Researcher: What surface does this antibody Fv cover on its target, the stress-response A/B barrel domain of Arabidopsis thaliana DABB1?

The target sequence is: VEHVVLFKLNDDDVDSGKINSMVNGINELVNLDQVLHLYCGSIHRLITTTASDFTHVLHSRYRSKEDLNAYAIHPDHVRVVKESESIREDIMAVDW

The starting design is: VH: QITLKESGPTLVKPTQTLTLTCTFSGFSLTTSFMGVSWIRQPPGKALEWLASIYFNDAKVYNPSLKSRLTVTKDTSKNQVVLTMTNMDPVDTATYYCARIDHTDLDYWGQGTLVTVSS VL: DIQMTQSPSSLSTSVGDRVTITCRASQDIDKFVAWYQQKPGKAPKLLIYDADTLQSGVASRFSGSGSGTDFTFTISSLQPEDVATYFCQQDYVPPPTFGQGTKLEIK

Backbone model:
């Protein structure tokens, strides 16, 4: 199962240190047993028919939907979500 | 107001299967990172976590009890159901359900005492 | 499994006294400890999470501190309604585990 998340980050009050902490925290999740592949980084180009300020992307891979769901509630992942909540304005997520 | 309530039998015979229902209100298991845990407390003893079920239907079980436990949810009814097989007198305890908010058990039901006796 | 060991197992003190209860984890759990109050015949009530964060609606006389393996729960000035058993719990990794409890009484 492939998992892609686009992040729209609150740039009005966002310190670049908080963005870097989120990206680093997400990339450390590659070490979880459920994760086959994981990378988070900046979007170089976004092409869309609507105005959109998504700046960062996560791509990850799992053996199954069950492993993706277990990853989602893993304490390490949940803590990254909590710690970055203040800078996340929106997300778009796709699985295939 | 967030509330949870446990319901089910209060007396069970050895070897029987226990089925407990947690009915809750004031939150939904469709909300991301919400879940429900089952925890028990034998009389005069420490709390023991049994199982959790989350918004995405992920289930986590206490490894020492995993073969005896099943947890399910009905999101439309705001209910979570615990099944525990092969009950023994040592399983006599007060059984609680509690809400998980991300990692915290922030609201608990009143508990139900289940006695296992012949 | 991570073991949580509380000290003392019981404590008897006077109204107005400062109460200190400790909890030790069998491994580094960062700050991921919660503290609960349980009165006889009642469900546990969450007081503190993430070692030092006070749950909404909880009196300010309750506090927590620590990181790594050693954690402290404090009641700055004991009140009569604080008679209860207090538990720590780690939520760092599954299975979540609880301390054996500290029974607090008034002399």
């Amino acid at each position: 199962v492939e998992h892609v998340v686009l992040f729209k980050l609150n740039d009005d009050d966002v310190d670049s240190g908080k963005i870097n902490s989120m990206v680093n925290g997400i990339n450390e999740l590659v070490n979880l047993d459920q994760v086959l592949h994981l990378y988070c980084g900046s979007i170089h180009r976004l092409i869309t028919t609507t105005a959109s300020d998504f700046t960062h992307v996560l791509h990850s891979r799992y053996r199954s939907k069950e492993d993706l769901n277990a990853y989602a509630i893993h304490p390490d992942h949940v803590r990254v979500v909590k710690e970055s909540e203040s800078i996340r304005e929106d997300i778009m997520a796709v699985d295939w | 107001q967030i509330t949870l309530k446990e319901s089910g039998p209060t007396l069970v015979k050895p070897t029987q299967t226990l089925t407990l229902t947690c009915t809750f209100s004031g939150f939904s298991l469709t909300t991301s990172f919400m879940g429900v845990s089952w925890i028990r407390q034998p009389p005069g003893k420490a709390l023991e976590w049994l199982a959790s079920i989350y918004f995405n239907d992920a289930k986590v079980y206490n490894p020492s009890l995993k073969s005896r436990l099943t947890v399910t949810k009905d999101t439309s009814k705001n209910q979570v159901v615990l099944t525990m097989t092969n009950m023994d007198p040592v399983d006599t305890a007060t059984y609680y359900c509690a809400r998980i908010d991300h990692t915290d058990l922030d609201y608990w039901g009143q508990g139900t005492l289940v006695t296992v006796s012949s | 499994d991570i073991q949580m060991t509380q000290s003392p197992s019981s404590l008897s003190t006077s109204v107005g006294d400062r109460v200190t209860i400790t909890c030790r984890a069998s491994q580094d759990i960062d700050k991921f400890v919660a503290w609960y109050q349980q009165k006889p015949g009642k469900a546990p009530k969450l007081l503190i999470y993430d070692a030092d964060t006070l749950q909404s609606g909880v009196a300010s006389r309750f506090s927590g501190s620590g990181s790594g393996t050693d954690f402290t729960f404090t009641i700055s000035s004991l009140q009569p309604e604080d008679v209860a058993t207090y538990f720590c719990q780690q939520d760092y990794v599954p299975p979540p585990t609880f301390g054996q409890g500290t029974k607090l009484e008034i002399k």

Modeller: A helical patch mixing nonpolar and charged side chains. All structures and binding outcomes here come from computation rather than measurement. Antibody residues are marked heavy or light and numbered sequentially along each chain; unmarked residues are the target's. Each step is compared with the template, the best design so far.

Researcher: Light D91 only grazes P75 and R79. How well does the antibody bind after light D91F?

Modeller: Probably about as well as before, so the template stays. The ring meets P75 and the backbone hydrogen-bonds to R79, but lost contacts, including heavy F55 with I73, may offset that.

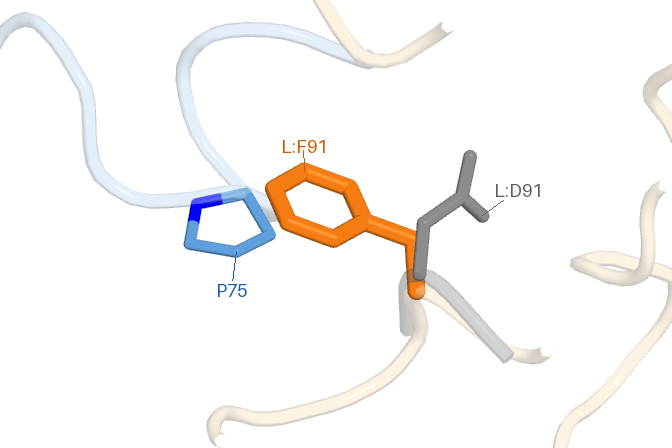
Light D91F near P75, with the old side chain gray, the new one orange and the target blue. Throughout, dashed lines are the polar contacts of just the one model drawn; only those that persist from model to model count as bonds in the text.

Researcher: Light F32 rests on R79, and the light Y92 backbone hydrogen-bonds to it. Where does light F32Y with light Y92L rank?

Modeller: Below the template in predicted binding. Light Y32 still meets R79, but light L92 loses the hydrogen bond, a possible cause that this pair cannot isolate.

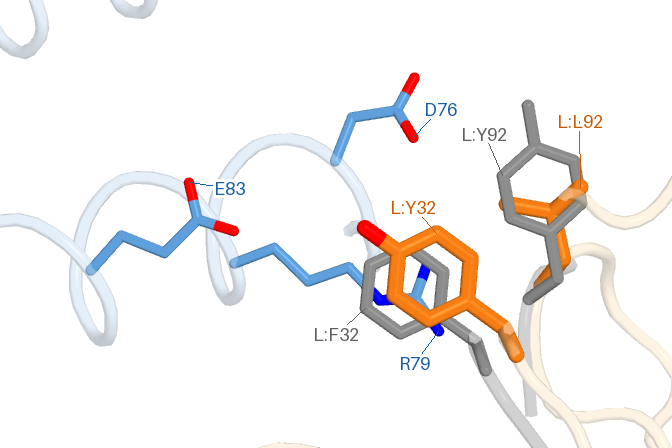
Light Y92L and light F32Y near D76, R79 and E83.

Researcher: Light Y92Q replaces the same R79 partner, and light P94V a proline lying against P75. Better, worse or a tie?

Modeller: Worse, by prediction. The glutamine hardly reaches R79 and the valine has no stable contact. Either loss could loosen light CDR3's hold.

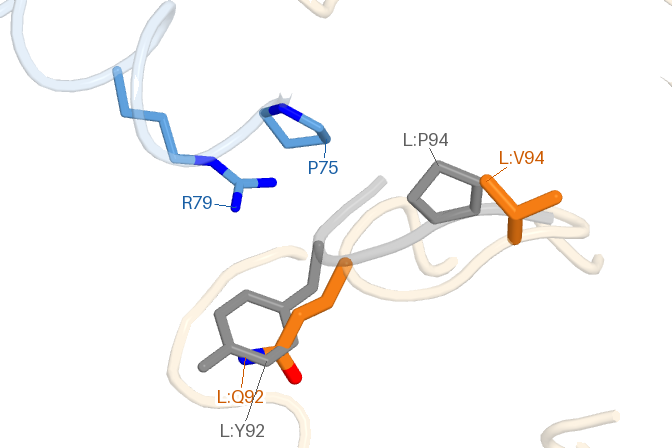
Light Y92Q and light P94V near P75 and R79.

Researcher: Heavy Y54 touches I73, while light F32 and light D91 face R79. Do heavy Y54M, light F32D and light D91Y leave binding unchanged?

Modeller: No, predicted binding falls sharply. No reliable arrangement of the complex emerges, so contacts cannot explain why.

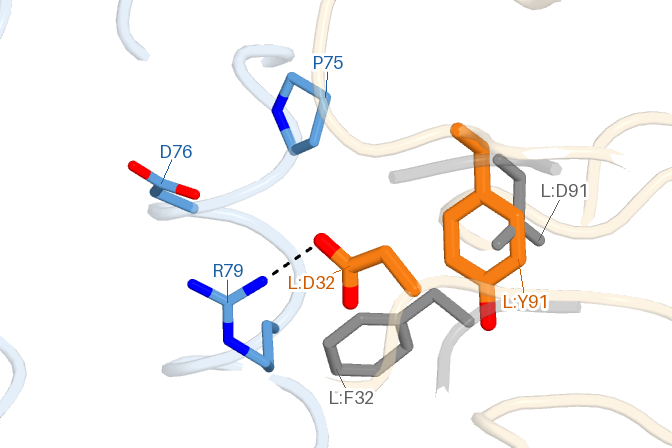
Light F32D and light D91Y near P75, D76 and R79.

Researcher: Heavy F33 touches H77, V78 and V81; heavy H102 touches V78 and K82; heavy T103 touches V78. Is binding diminished by heavy F33M, H102Y and T103L?

Modeller: No, it is predicted to be enhanced, and this becomes the template. Heavy M33 keeps V78 and V81. In CDR3, heavy Y102 adds V81, heavy L103 adds P75 and R79, and heavy D104 gains a salt bridge to K82. Fuller nonpolar coverage around V78 plausibly helps, though no mutation can be credited alone.

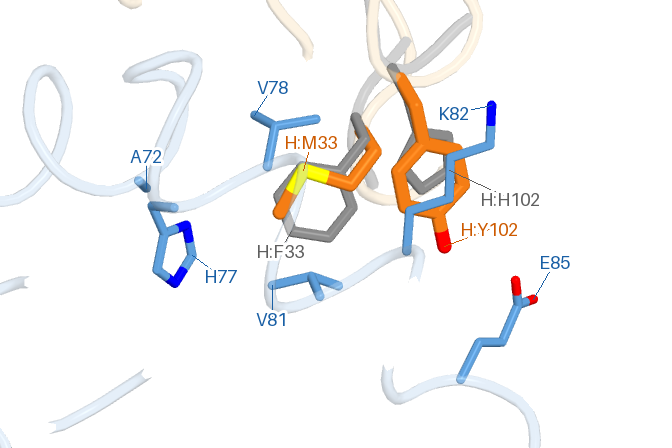
Heavy F33M and heavy H102Y near A72, H77, V78, V81, K82 and E85.

Researcher: Heavy F55 now only brushes I73, and light P94 lies against P75. How is binding after heavy F55W and light P94Y?

Modeller: Probably slightly better, and both carry forward. The tryptophan settles against I73, as does heavy V60. The tyrosine keeps P75 and hydrogen-bonds to the I73 backbone. Either larger side chain may help through its longer reach.

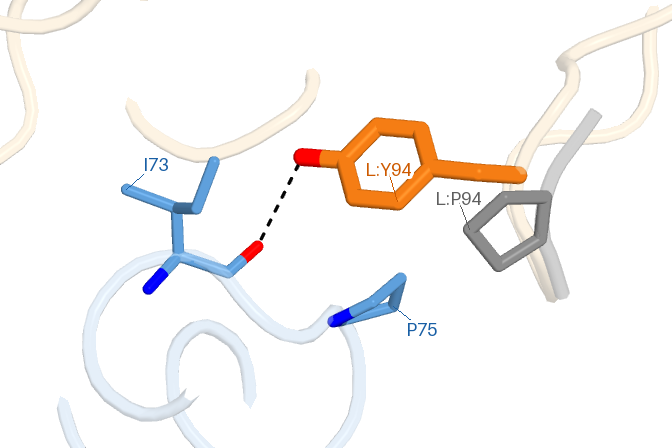
Light P94Y near I73 and P75.

Researcher: Heavy Y102 covers V78, V81 and K82. Where does heavy Y102F rank?

Modeller: Level with the template in the predictions, so tyrosine stays. Phenylalanine covers the same residues, suggesting that the ring matters more than the hydroxyl.

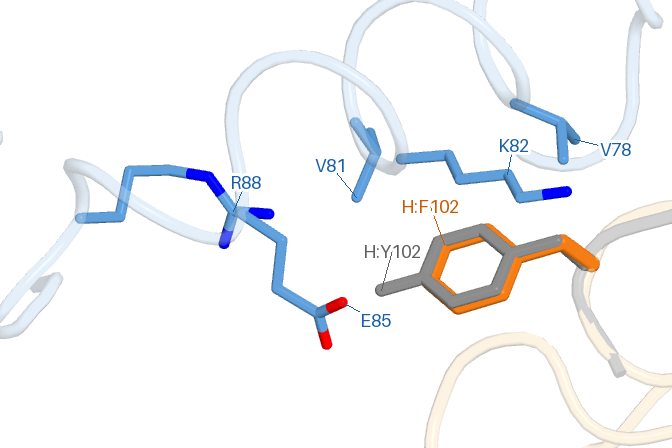
Heavy Y102F near V78, V81, K82, E85 and R88.

Researcher: Heavy V60 touches I73, and light Y49, in the framework, grazes K82. Is heavy V60M with light Y49E better, worse or a tie?

Modeller: A predicted tie, and neither is kept. Methionine still meets I73, and glutamate forms a salt bridge with K82. The cost of stripping water from those charges may cancel their attraction.

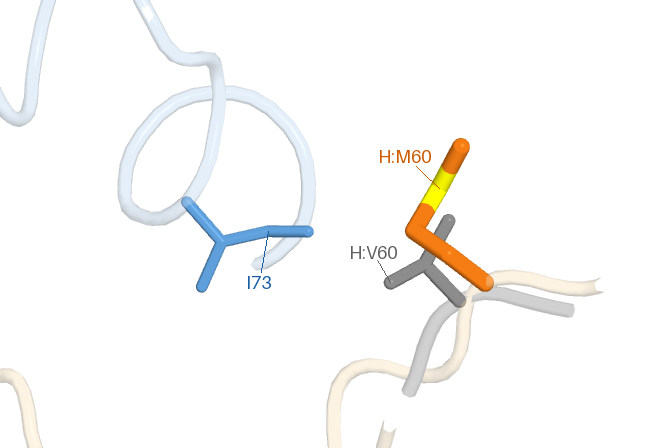
Heavy V60M near I73.

Researcher: Heavy M33 sits on V78 and V81, and light F32 on R79. Do heavy M33F and light F32Y leave binding unchanged?

Modeller: Yes, about unchanged as modelled, so the template stays. Heavy F33 regains H77 and light Y32 hydrogen-bonds to E83. E83 also pairs with light K31 but lies near the like-charged light D50, perhaps offsetting the gains.

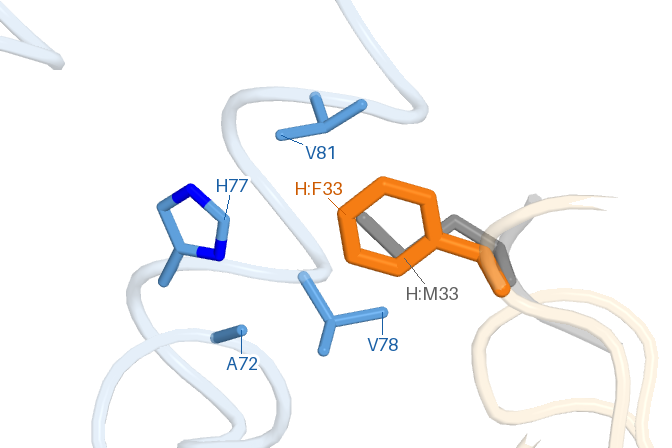
Heavy M33F near A72, H77, V78 and V81.

Researcher: Heavy N56 rests against N69, and light F32 against R79. Is binding diminished by heavy N56D with light F32D?

Modeller: Yes, greatly, in the prediction. Heavy D56 barely reaches N69, while light D32 and light D91 both form salt bridges with R79. A charge beside N69 or the missing ring over R79 may cost more than those bridges return.

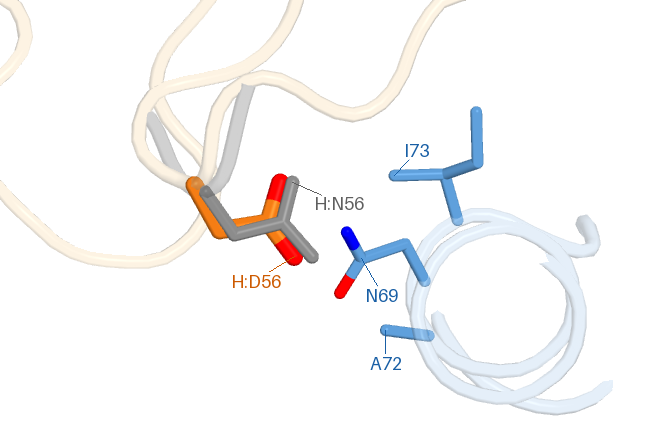
Heavy N56D near N69, A72 and I73.

Researcher: Heavy Y54, in CDR2, lies on I73. How well does heavy Y54H bind?

Modeller: Probably better than before, and it becomes the template. Histidine keeps I73, heavy W55 gains A72, and heavy V60 leaves I73. The smaller ring may let the neighbouring tryptophan settle, although that A72 contact also appears in an earlier tie.

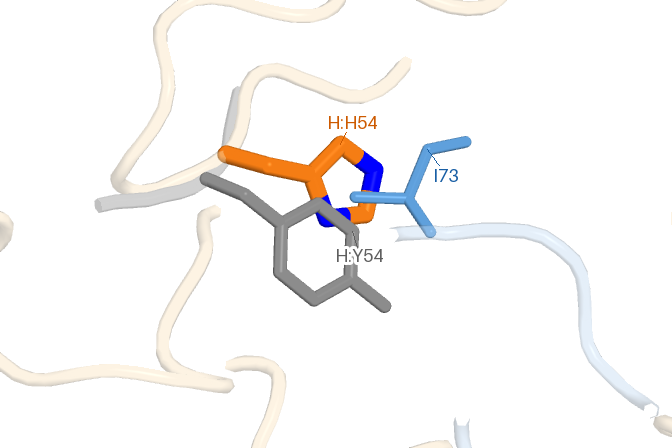
Heavy Y54H near I73.

Researcher: Light F32 still leans on R79. Where does light F32Y rank on its own?

Modeller: Level with the template, as computed, and it is not kept. Tyrosine leans on R79 too, so either ring seems to serve.

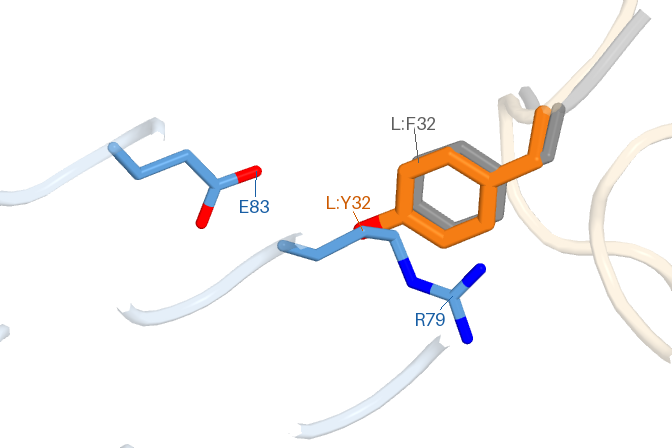
Light F32Y near R79 and E83.

Researcher: The light D91 backbone now hydrogen-bonds to R79. Is light D91T better, worse or a tie?

Modeller: An expected tie, so aspartate stays. Threonine keeps the bond, presumably because a backbone contact depends little on the side chain.

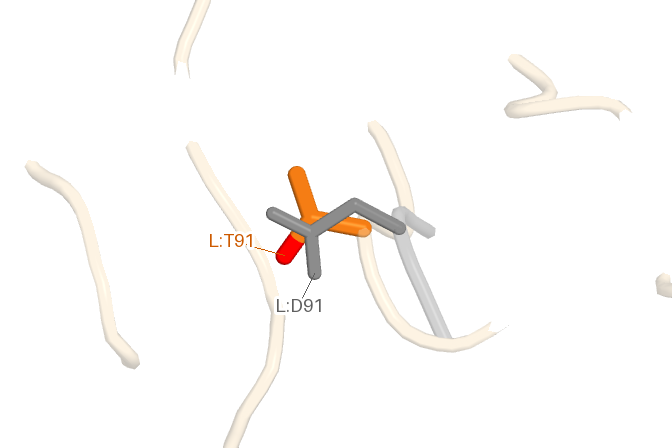
Light D91T, with no target residue close enough to be drawn.

Researcher: Heavy W55 spans A72 and I73. Does heavy W55H leave binding unchanged?

Modeller: No, predicted binding goes down. Histidine only skims I73, and is likely too small and polar to cover this nonpolar spot.

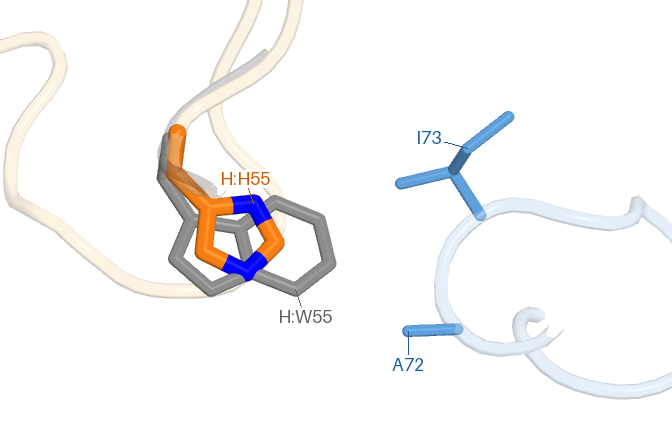
Heavy W55H near A72 and I73.

Researcher: Heavy D104 pairs with K82, which light D50 grazes. Light Y94 covers I73 and P75 and bonds to the I73 backbone. Is binding diminished by heavy D104E, light D50V and light Y94T?

Modeller: Yes, as modelled. Heavy E104 and light V50 make no lasting contact, light T94 merely brushes P75, and heavy Y102 loses a hydrogen bond to E85. The missing salt bridge and tyrosine contacts could both contribute.

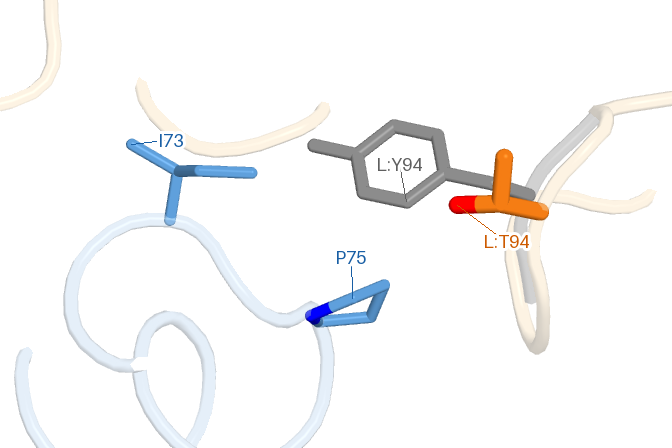
Light Y94T near I73 and P75.

Researcher: Heavy W55 covers A72 and I73, heavy L103 meets P75, V78 and R79, and light V93 skims P75. How is binding after heavy W55V, heavy L103A and light V93F?

Modeller: Probably far weaker. The complex is too uncertain to read contacts from, though shrinking two nonpolar interface side chains is a plausible cause.

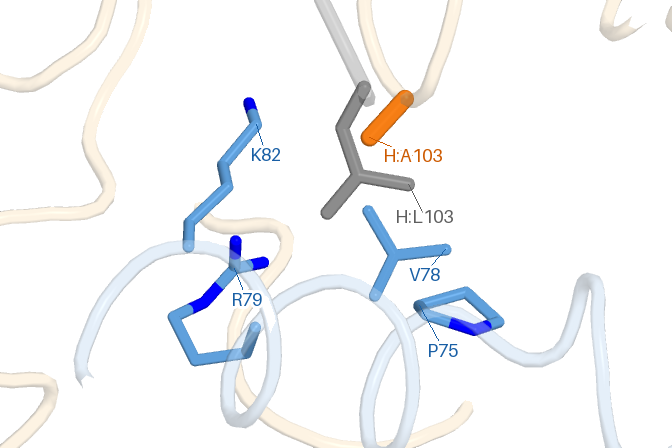
Heavy L103A near P75, V78, R79 and K82.

Researcher: Where does heavy W55L rank, with leucine replacing the ring over A72 and I73?

Modeller: Below the template in predicted binding. Leucine finds no stable contact, and heavy N56 loses its packing and hydrogen bonds with N69. Being nonpolar seems insufficient; the broad ring may also hold the loop in place.

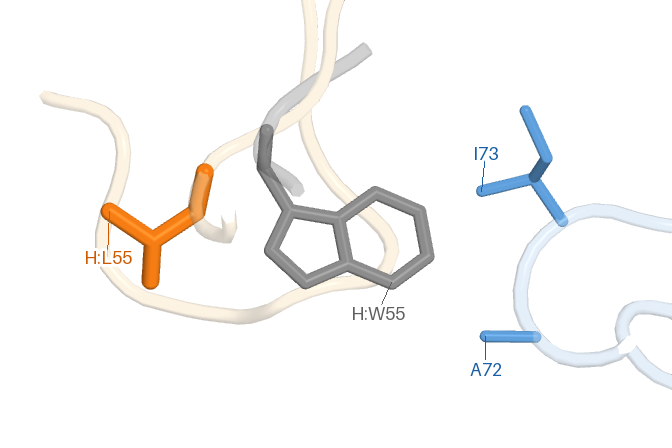
Heavy W55L near A72 and I73.

Researcher: Heavy W55 covers A72 and I73, while heavy Y102 and heavy L103 surround V78, the tyrosine also bonding to E85. Are heavy W55Y, Y102K and L103W together better, worse or a tie?

Modeller: Far worse, by prediction. Heavy K102 forms a salt bridge with E85 and heavy W103 bonds to the I73 backbone, but they give up V81 and R79 respectively. Heavy Y55 lacks the A72 contact, and heavy M33 leaves V78 and V81. The new polar contacts apparently cannot repay the disrupted packing.

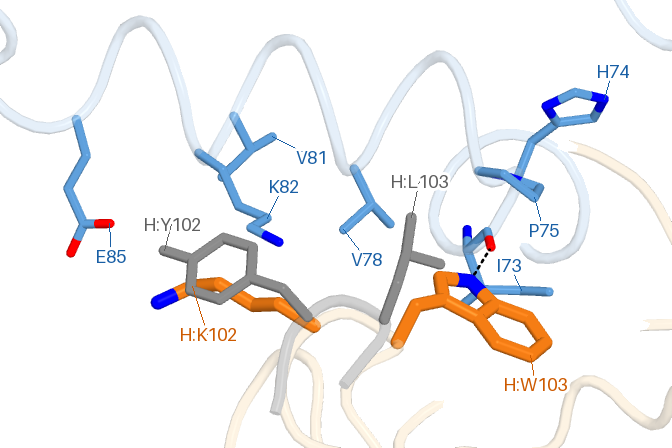
Heavy Y102K and heavy L103W near I73, H74, P75, V78, V81, K82 and E85.

Researcher: Which design ranks highest overall?

Modeller: The one carrying heavy F33M, Y54H, F55W, H102Y and T103L with light P94Y. It is predicted to bind far better than the start, with a confidently modelled interface.

Its sequence is: VH: QITLKESGPTLVKPTQTLTLTCTFSGFSLTTSMMGVSWIRQPPGKALEWLASIHWNDAKVYNPSLKSRLTVTKDTSKNQVVLTMTNMDPVDTATYYCARIDYLDLDYWGQGTLVTVSS VL: DIQMTQSPSSLSTSVGDRVTITCRASQDIDKFVAWYQQKPGKAPKLLIYDADTLQSGVASRFSGSGSGTDFTFTISSLQPEDVATYFCQQDYVYPPTFGQGTKLEIK

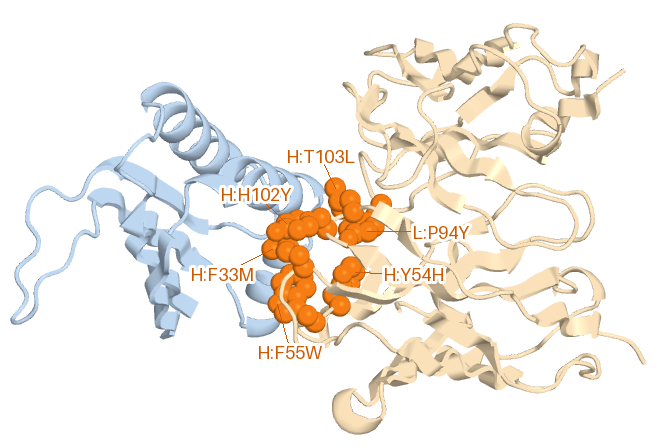
The whole final complex, with the target pale blue, the antibody pale orange and side chains that differ from the start as orange spheres.

Researcher: What does this target want from a binder?

Modeller: The predictions favor close nonpolar coverage of its helical patch. Around A72, I73 and P75, that means tryptophan at heavy 55, histidine over tyrosine at heavy 54, and probably tyrosine at light 94. Around V78 and V81, it means methionine or phenylalanine at heavy 33, tyrosine or phenylalanine at heavy 102, and leucine at heavy 103, though much of that evidence comes from combined mutations.

At the edges, they favor keeping heavy N56 against N69, heavy D104 paired with K82, and light Y92 and an aromatic ring at light 32 beside R79. Light 91 tolerates some variety. They disfavor smaller side chains at heavy 55, and combinations that put alanine or tryptophan at heavy 103 or a charge at heavy 56, heavy 102 or light 32. An added salt bridge is not predicted to make up for lost packing here.